# Shaping an antibody against a DnaJ domain

Our target is a DnaJ domain-containing protein from Nitrospinaceae, and the stretch we use may be just one domain of it.

The target sequence: MIKTPYHVLELSPQASNDDIKKAYRKMASQYHPDRVNGEDEKTIAEAHSKFLEIQSAYQELGELRQF

The site is mostly helical. One side is basic, with Lys21, Lys22, Arg25 and Lys26. Next come His32, Pro33 and Asp34, followed by a helical face carrying His48, Phe51, Leu52, Gln55, Tyr58 and Gln59. Phe67 closes the chain.

Our binder is an antibody Fv, and we start from these sequences: VH: EVQLVQSGAEVKKPGSSVKVSCKASGYRFIYYNINWVRQAPGQGLEWMGEILTILDKAFYAQKFQGRVTITADKSTSTAYMELSSLRSEDTAVYYCARLKIRGEPGGAFDYWGQGTTVTVSS VL: DIQMTQSPSSLSASVGDRVTITCRISENISNELAWYQQKPGKAPKLLIYAADKLEDGVPSRFSGSGSGTDFTLTISSLQPEDFATYYCQHHEHYSSTFGQGTKLEIK

H: marks the antibody's heavy chain and L: its light chain, while residues without a prefix belong to the target. Numbering runs sequentially along each chain and follows no antibody scheme. Every structure and outcome here comes from a prediction model, and real binding may differ. Each variant is built on the working design, the best one so far, and compared with it.

## 1. H:T53P

We begin in CDR-H2 with H:T53P, and the variant is level with the working design by the score. Neither threonine nor proline keeps up any contact with the target. Proline restricts the backbone, which this spot apparently tolerates, but we gain nothing and keep the threonine.

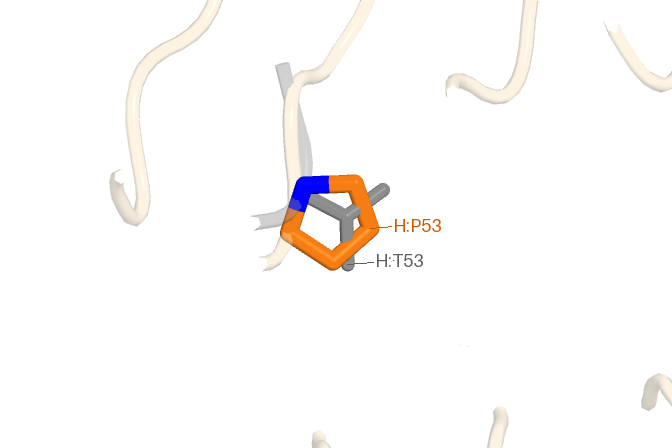
H:T53P has no target residue near enough to draw; in these close-ups the old side chain is gray, the new one orange and target residues blue. Here and below, any dashes link polar atoms that lie close in one sampled model; the discussion ignores those that don't recur across predictions.

## 2. L:Y94G

Over in CDR-L3, L:Y94G is far inferior by the score. L:Tyr94 rests against the target's Tyr58, and with glycine there the model cannot place the antibody reliably. Glycine removes the side chain and also frees the backbone, so the cause could be lost contact, a looser loop, or both. We leave this mutation behind.

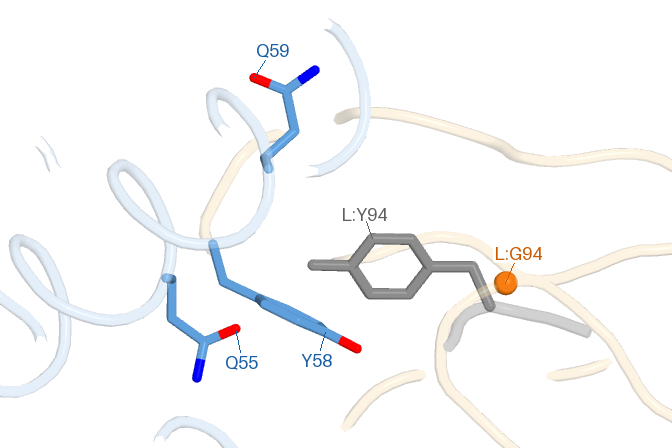
L:Y94G, laid onto the earlier design's pose, is shown with the target's Gln55, Tyr58 and Gln59.

## 3. H:I101S and H:G106Y

Now we pair H:I101S with H:G106Y, both in CDR-H3. By the score, the result is far inferior. In the working design, H:Ile101 leans on Arg25 and H:Gly106 only grazes it; the variant has no dependable pose.

Serine gives up a hydrophobic surface, while tyrosine adds bulk where there was none. Either could be responsible, and we keep neither.

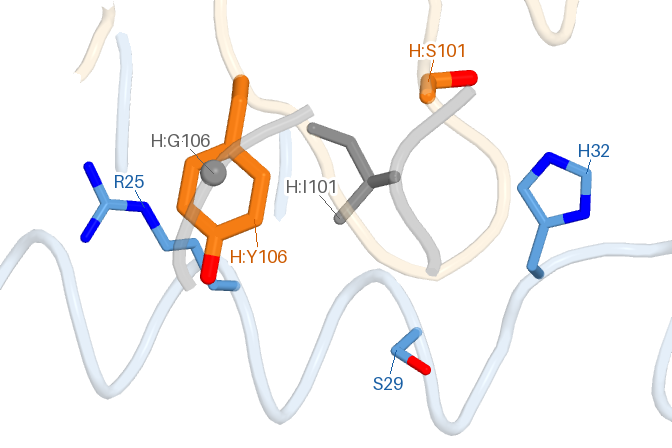
H:I101S and H:G106Y appear with the target's Arg25, Ser29 and His32.

## 4. H:P105D and L:Y94P

This variant combines H:P105D in CDR-H3 with L:Y94P in CDR-L3, and it is superior by the score. H:Pro105 brushes Arg25, whereas the aspartate has no lasting target contact, so we cannot point to a new salt bridge. On the light chain, the tyrosine's contact with Tyr58 gives way to proline lying against Phe67.

The interface shifts elsewhere too. H:Leu52 and H:Phe59 now meet Gln59, H:Lys57 leaves it, and H:Ile101 reaches Tyr24.

Think back to glycine at L:94. Evidently the tyrosine ring is dispensable, at least in this pairing, and proline may suit because it stiffens the loop while offering a nonpolar surface. We cannot divide the credit between the mutations, and both enter the working design.

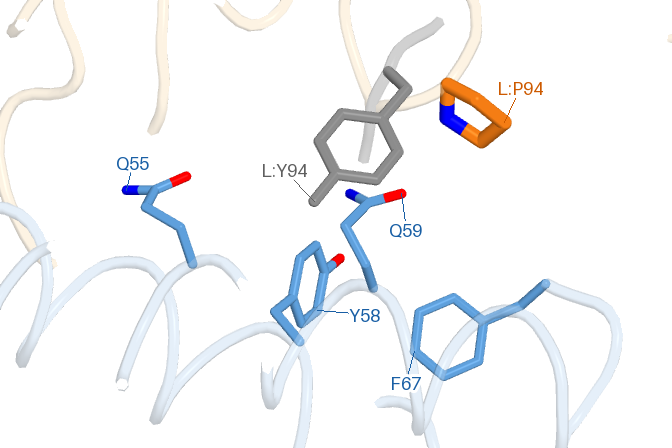
L:Y94P is drawn with the target's Gln55, Tyr58, Gln59 and Phe67.

## 5. H:I101G

We return to CDR-H3 with H:I101G alone, which proves far inferior by the score. The isoleucine sits against Tyr24 and Arg25, and without it the prediction settles on no convincing complex.

Arginine has a hydrocarbon stem beneath its charged tip, so these two target residues can both accommodate a hydrophobic partner. Losing that partner probably explains the drop, and it may have contributed in the serine variant too. H:Ile101 stays.

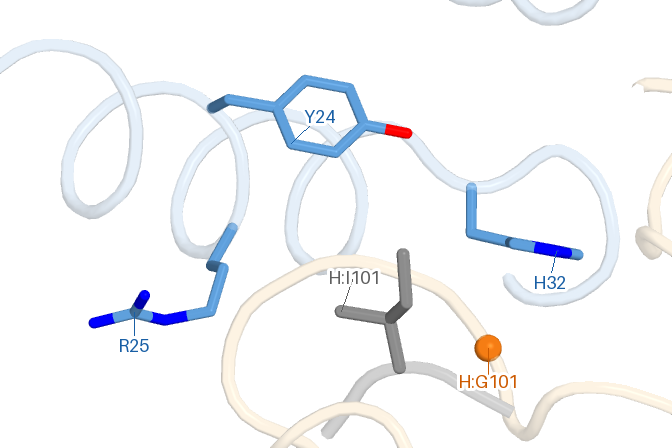
H:I101G is seen beside the target's Tyr24, Arg25 and His32.

## 6. H:I54G

What about H:I54G, in CDR-H2? The score rates it far inferior. H:Ile54 nestles against Phe51, Leu52 and Gln55, and the glycine variant cannot be positioned with confidence. A branched hydrocarbon side chain is a natural match for phenylalanine and leucine, and removing it likely leaves that patch uncovered. We retain the isoleucine.

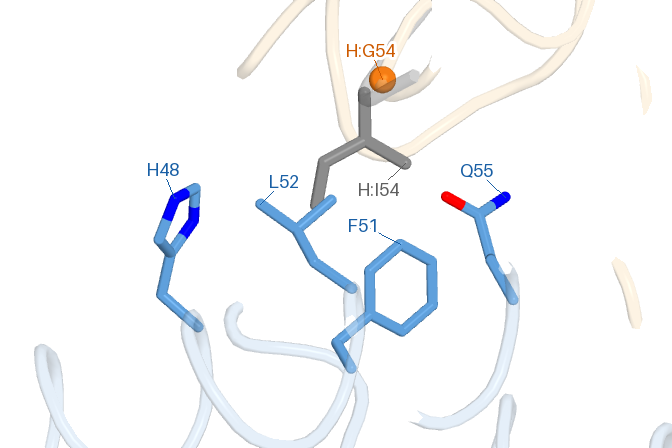
H:I54G is shown with the target's His48, Phe51, Leu52 and Gln55.

## 7. H:F59Q

At the end of the same loop, H:F59Q comes out about even by the score. The phenylalanine lies against the target's Gln59, which the new glutamine hardly reaches, and H:Leu52 also loses its contact there.

Meanwhile H:Leu55 picks up Ser56, and H:Glu104 meets Lys26 and makes a backbone hydrogen bond to Arg25. These changes may offset each other, or the ring may simply matter little. The working design is unchanged.

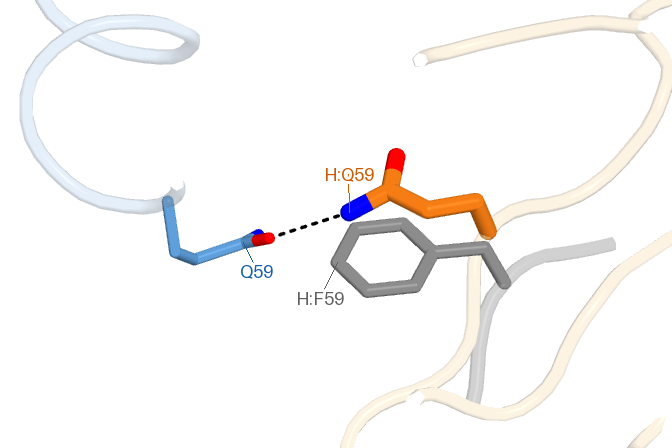
H:F59Q is pictured with the target's Gln59.

## 8. H:R28L

Moving to CDR-H1, we find H:R28L inferior by the score. The arginine touches Pro33, hydrogen-bonds to its backbone and forms a salt bridge with Asp34. Leucine still reaches the target, at Asp34 and Asn37, but its side chain offers neither charge nor hydrogen bonds. A nonpolar group seems a poorer partner for these polar residues, so we keep the arginine.

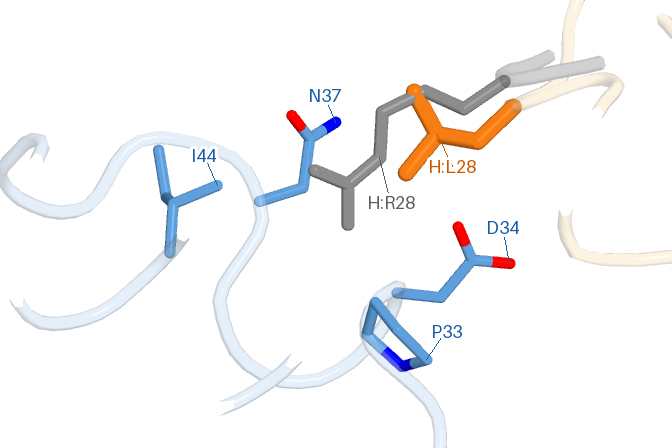
H:R28L appears with the target's Pro33, Asp34, Asn37 and Ile44.

## 9. H:Y31D

Also in CDR-H1, H:Y31D gives a variant that is far inferior by the score. H:Tyr31 fits among His32, Pro33, His48 and Phe51, hydrogen-bonding to His48 and, through its backbone, to His32. With aspartate, the model finds no trustworthy arrangement.

Tyrosine brings a broad face to this cluster of rings, along with a polar tip. Aspartate is probably too short to fill the space, and its charge would be costly to bury. The tyrosine remains.

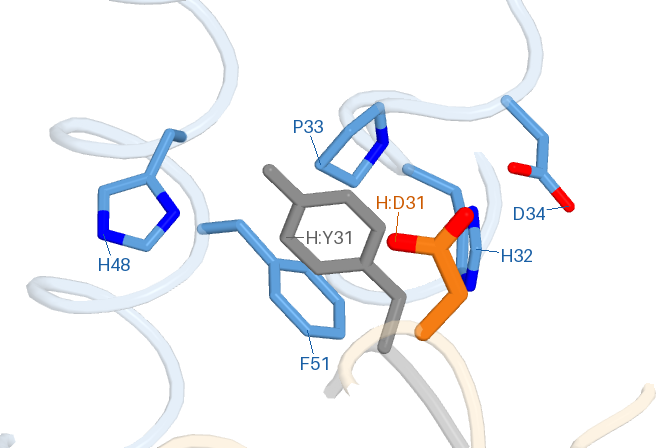
H:Y31D, overlaid on the earlier design's pose, is shown with the target's His32, Pro33, Asp34, His48 and Phe51.

## 10. L:E92D

In CDR-L3, L:E92D shortens an acidic side chain by one carbon, and the variant is superior by the score. Glutamate and aspartate both lie against Lys21 and form a salt bridge with it. What is new is next door, where L:His93 gains a backbone hydrogen bond to that lysine.

The shorter side chain plausibly lets the loop sit closer while preserving the charge pair. We carry L:Asp92 forward.

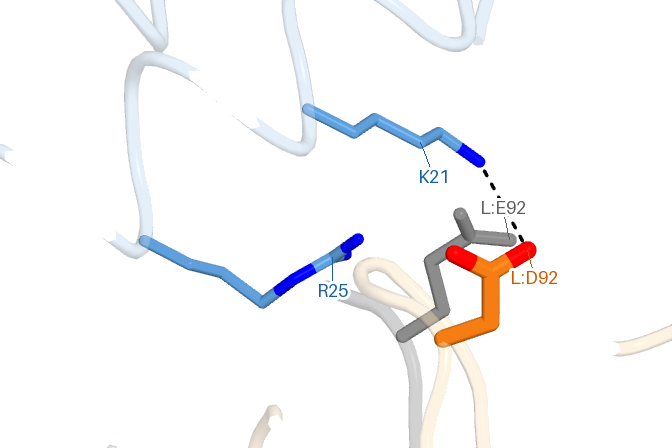
L:E92D is drawn beside the target's Lys21 and Arg25.

## 11. H:L55S

Back in CDR-H2, the score puts H:L55S far inferior to the working design. Leucine lies across Gln55 and Gln59, while the serine variant yields no reliable pose.

You might expect glutamines to favor a polar neighbor, but their carbon stems also provide surface for packing. Serine is presumably too small to cover it, and we stay with leucine.

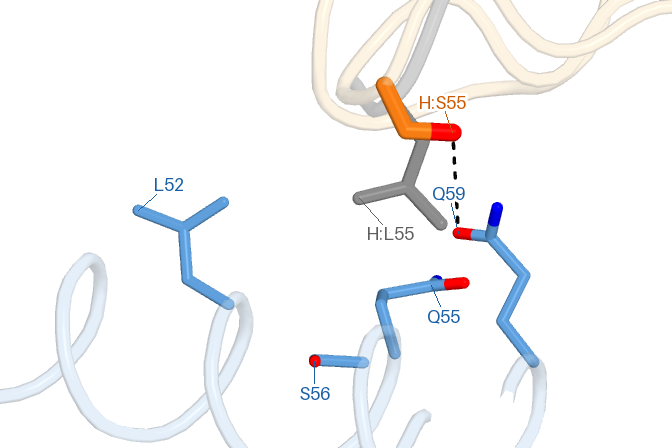
H:L55S is seen with the target's Leu52, Gln55, Ser56 and Gln59.

## 12. H:Y32L

With H:Y32L in CDR-H1, we get a design far inferior by the score. H:Tyr32 contacts His32 and Asp34 and hydrogen-bonds to the aspartate. Leucine keeps only the His32 contact. Across the interface, L:His93 also loses its backbone hydrogen bond to Lys21.

Hydrophobic bulk alone seems insufficient here, and the tyrosine's reach and hydroxyl likely help hold the whole antibody in position. We discard the mutation.

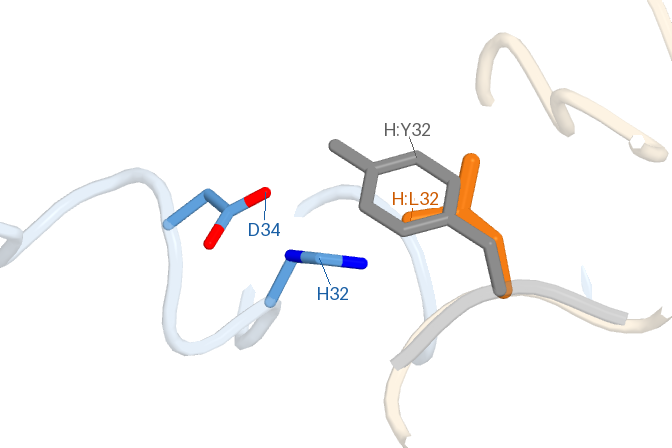
H:Y32L is shown next to the target's His32 and Asp34.

## 13. H:R102K

The CDR-H3 mutation H:R102K preserves a positive charge and is roughly tied with the working design by the score. Arginine only skims Ser29, and lysine has no consistent target contact.

Elsewhere, L:Glu32 settles against Arg25, while H:Arg28 loses its interactions with Pro33 and Asp34. Given the leucine result at H:28, we might expect a penalty, and the contacts do not clearly explain its absence. We keep H:Arg102.

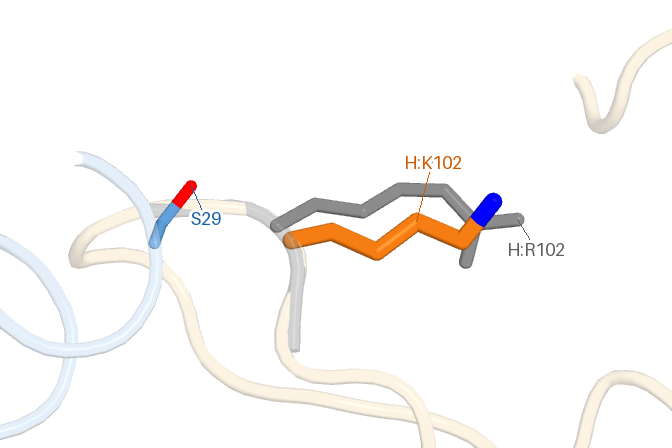
H:R102K is pictured with the target's Ser29.

## 14. H:G107V

Further along CDR-H3, H:G107V is superior by the score. Glycine makes no sustained contact with the target, but valine reaches Arg25 and rests against it. It probably adds nonpolar cover to the arginine that H:Ile101 already touches, and it may steady the loop as well. H:Val107 joins the working design.

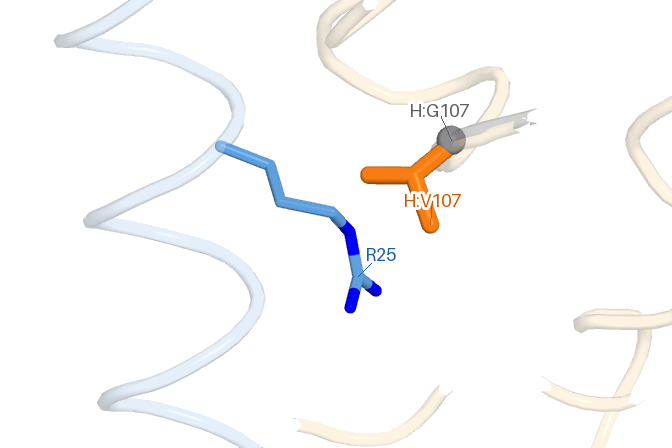
H:G107V appears beside the target's Arg25.

## 15. H:L52V and H:R102Y

Here we combine H:L52V in CDR-H2 with H:R102Y in CDR-H3, and the pair is superior by the score. H:Leu52 lies against Gln59, whereas the smaller valine just grazes Gln55. At H:102, tyrosine skims Ser29 much as arginine does. H:Lys57 also loses a salt bridge with Glu63.

These contacts do not explain the improvement. Removing a positive charge near a basic surface might help, but neither mutation is tested alone. We adopt both.

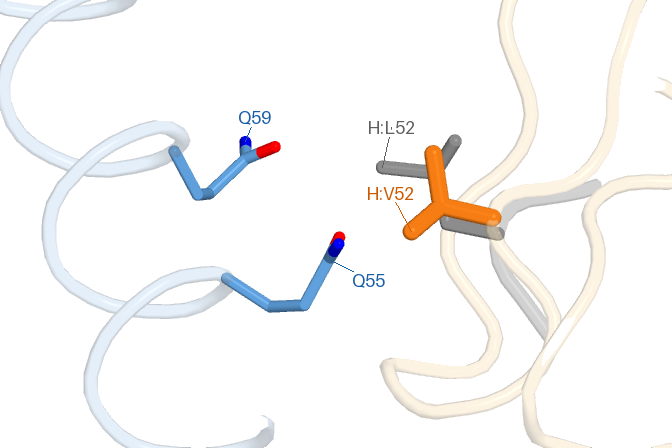
H:L52V is shown with the target's Gln55 and Gln59.

## What this target wants

The best design overall carries H:L52V, H:R102Y, H:P105D, H:G107V, L:E92D and L:Y94P. It is far superior to the start by the score, and its interface is predicted with confidence.

Its sequences are: VH: EVQLVQSGAEVKKPGSSVKVSCKASGYRFIYYNINWVRQAPGQGLEWMGEIVTILDKAFYAQKFQGRVTITADKSTSTAYMELSSLRSEDTAVYYCARLKIYGEDGVAFDYWGQGTTVTVSS VL: DIQMTQSPSSLSASVGDRVTITCRISENISNELAWYQQKPGKAPKLLIYAADKLEDGVPSRFSGSGSGTDFTLTISSLQPEDFATYYCQHHDHPSSTFGQGTKLEIK

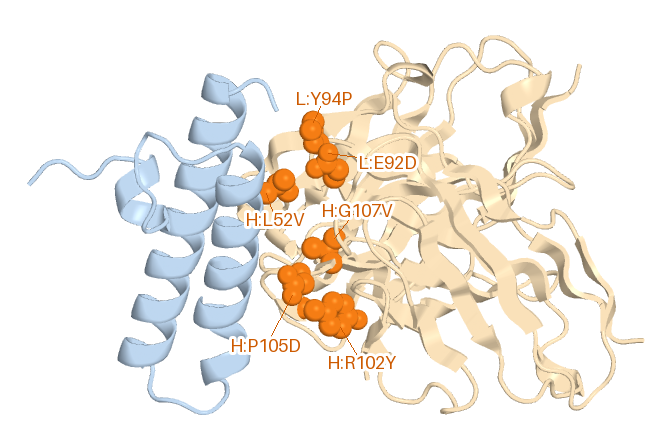
The whole final complex has the target in pale blue and the binder in pale orange, with side chains that differ from the start as orange spheres.

Around His32, Pro33 and Asp34, the predictions favor side chains that combine size with hydrogen bonding. H:Tyr31 fills the ring cluster that includes His48 and Phe51, and H:Tyr32 bonds to Asp34. H:Arg28 adds a salt bridge there, though the evidence for that contact's importance is less firm.

On the helices, they favor aliphatic side chains: H:Ile54 against Phe51 and Leu52, H:Leu55 across Gln55 and Gln59, H:Ile101 against Tyr24 and Arg25, and H:Val107 against Arg25.

The light chain supplies complementary charge, with L:Glu32 paired to Arg25 and a short acid at L:92 paired to Lys21. Proline at L:94, tested only alongside another mutation, fits against Phe67.

The predictions argue against glycine at H:54, H:101 or L:94, serine at H:55, aspartate at H:31, and leucine in place of the hydrogen-bonding residues at H:28 and H:32. There appears to be more freedom at H:53, H:59 and H:102. Above all, they favor keeping the tyrosines and aliphatic anchors intact while refining the fit around Lys21 and Arg25.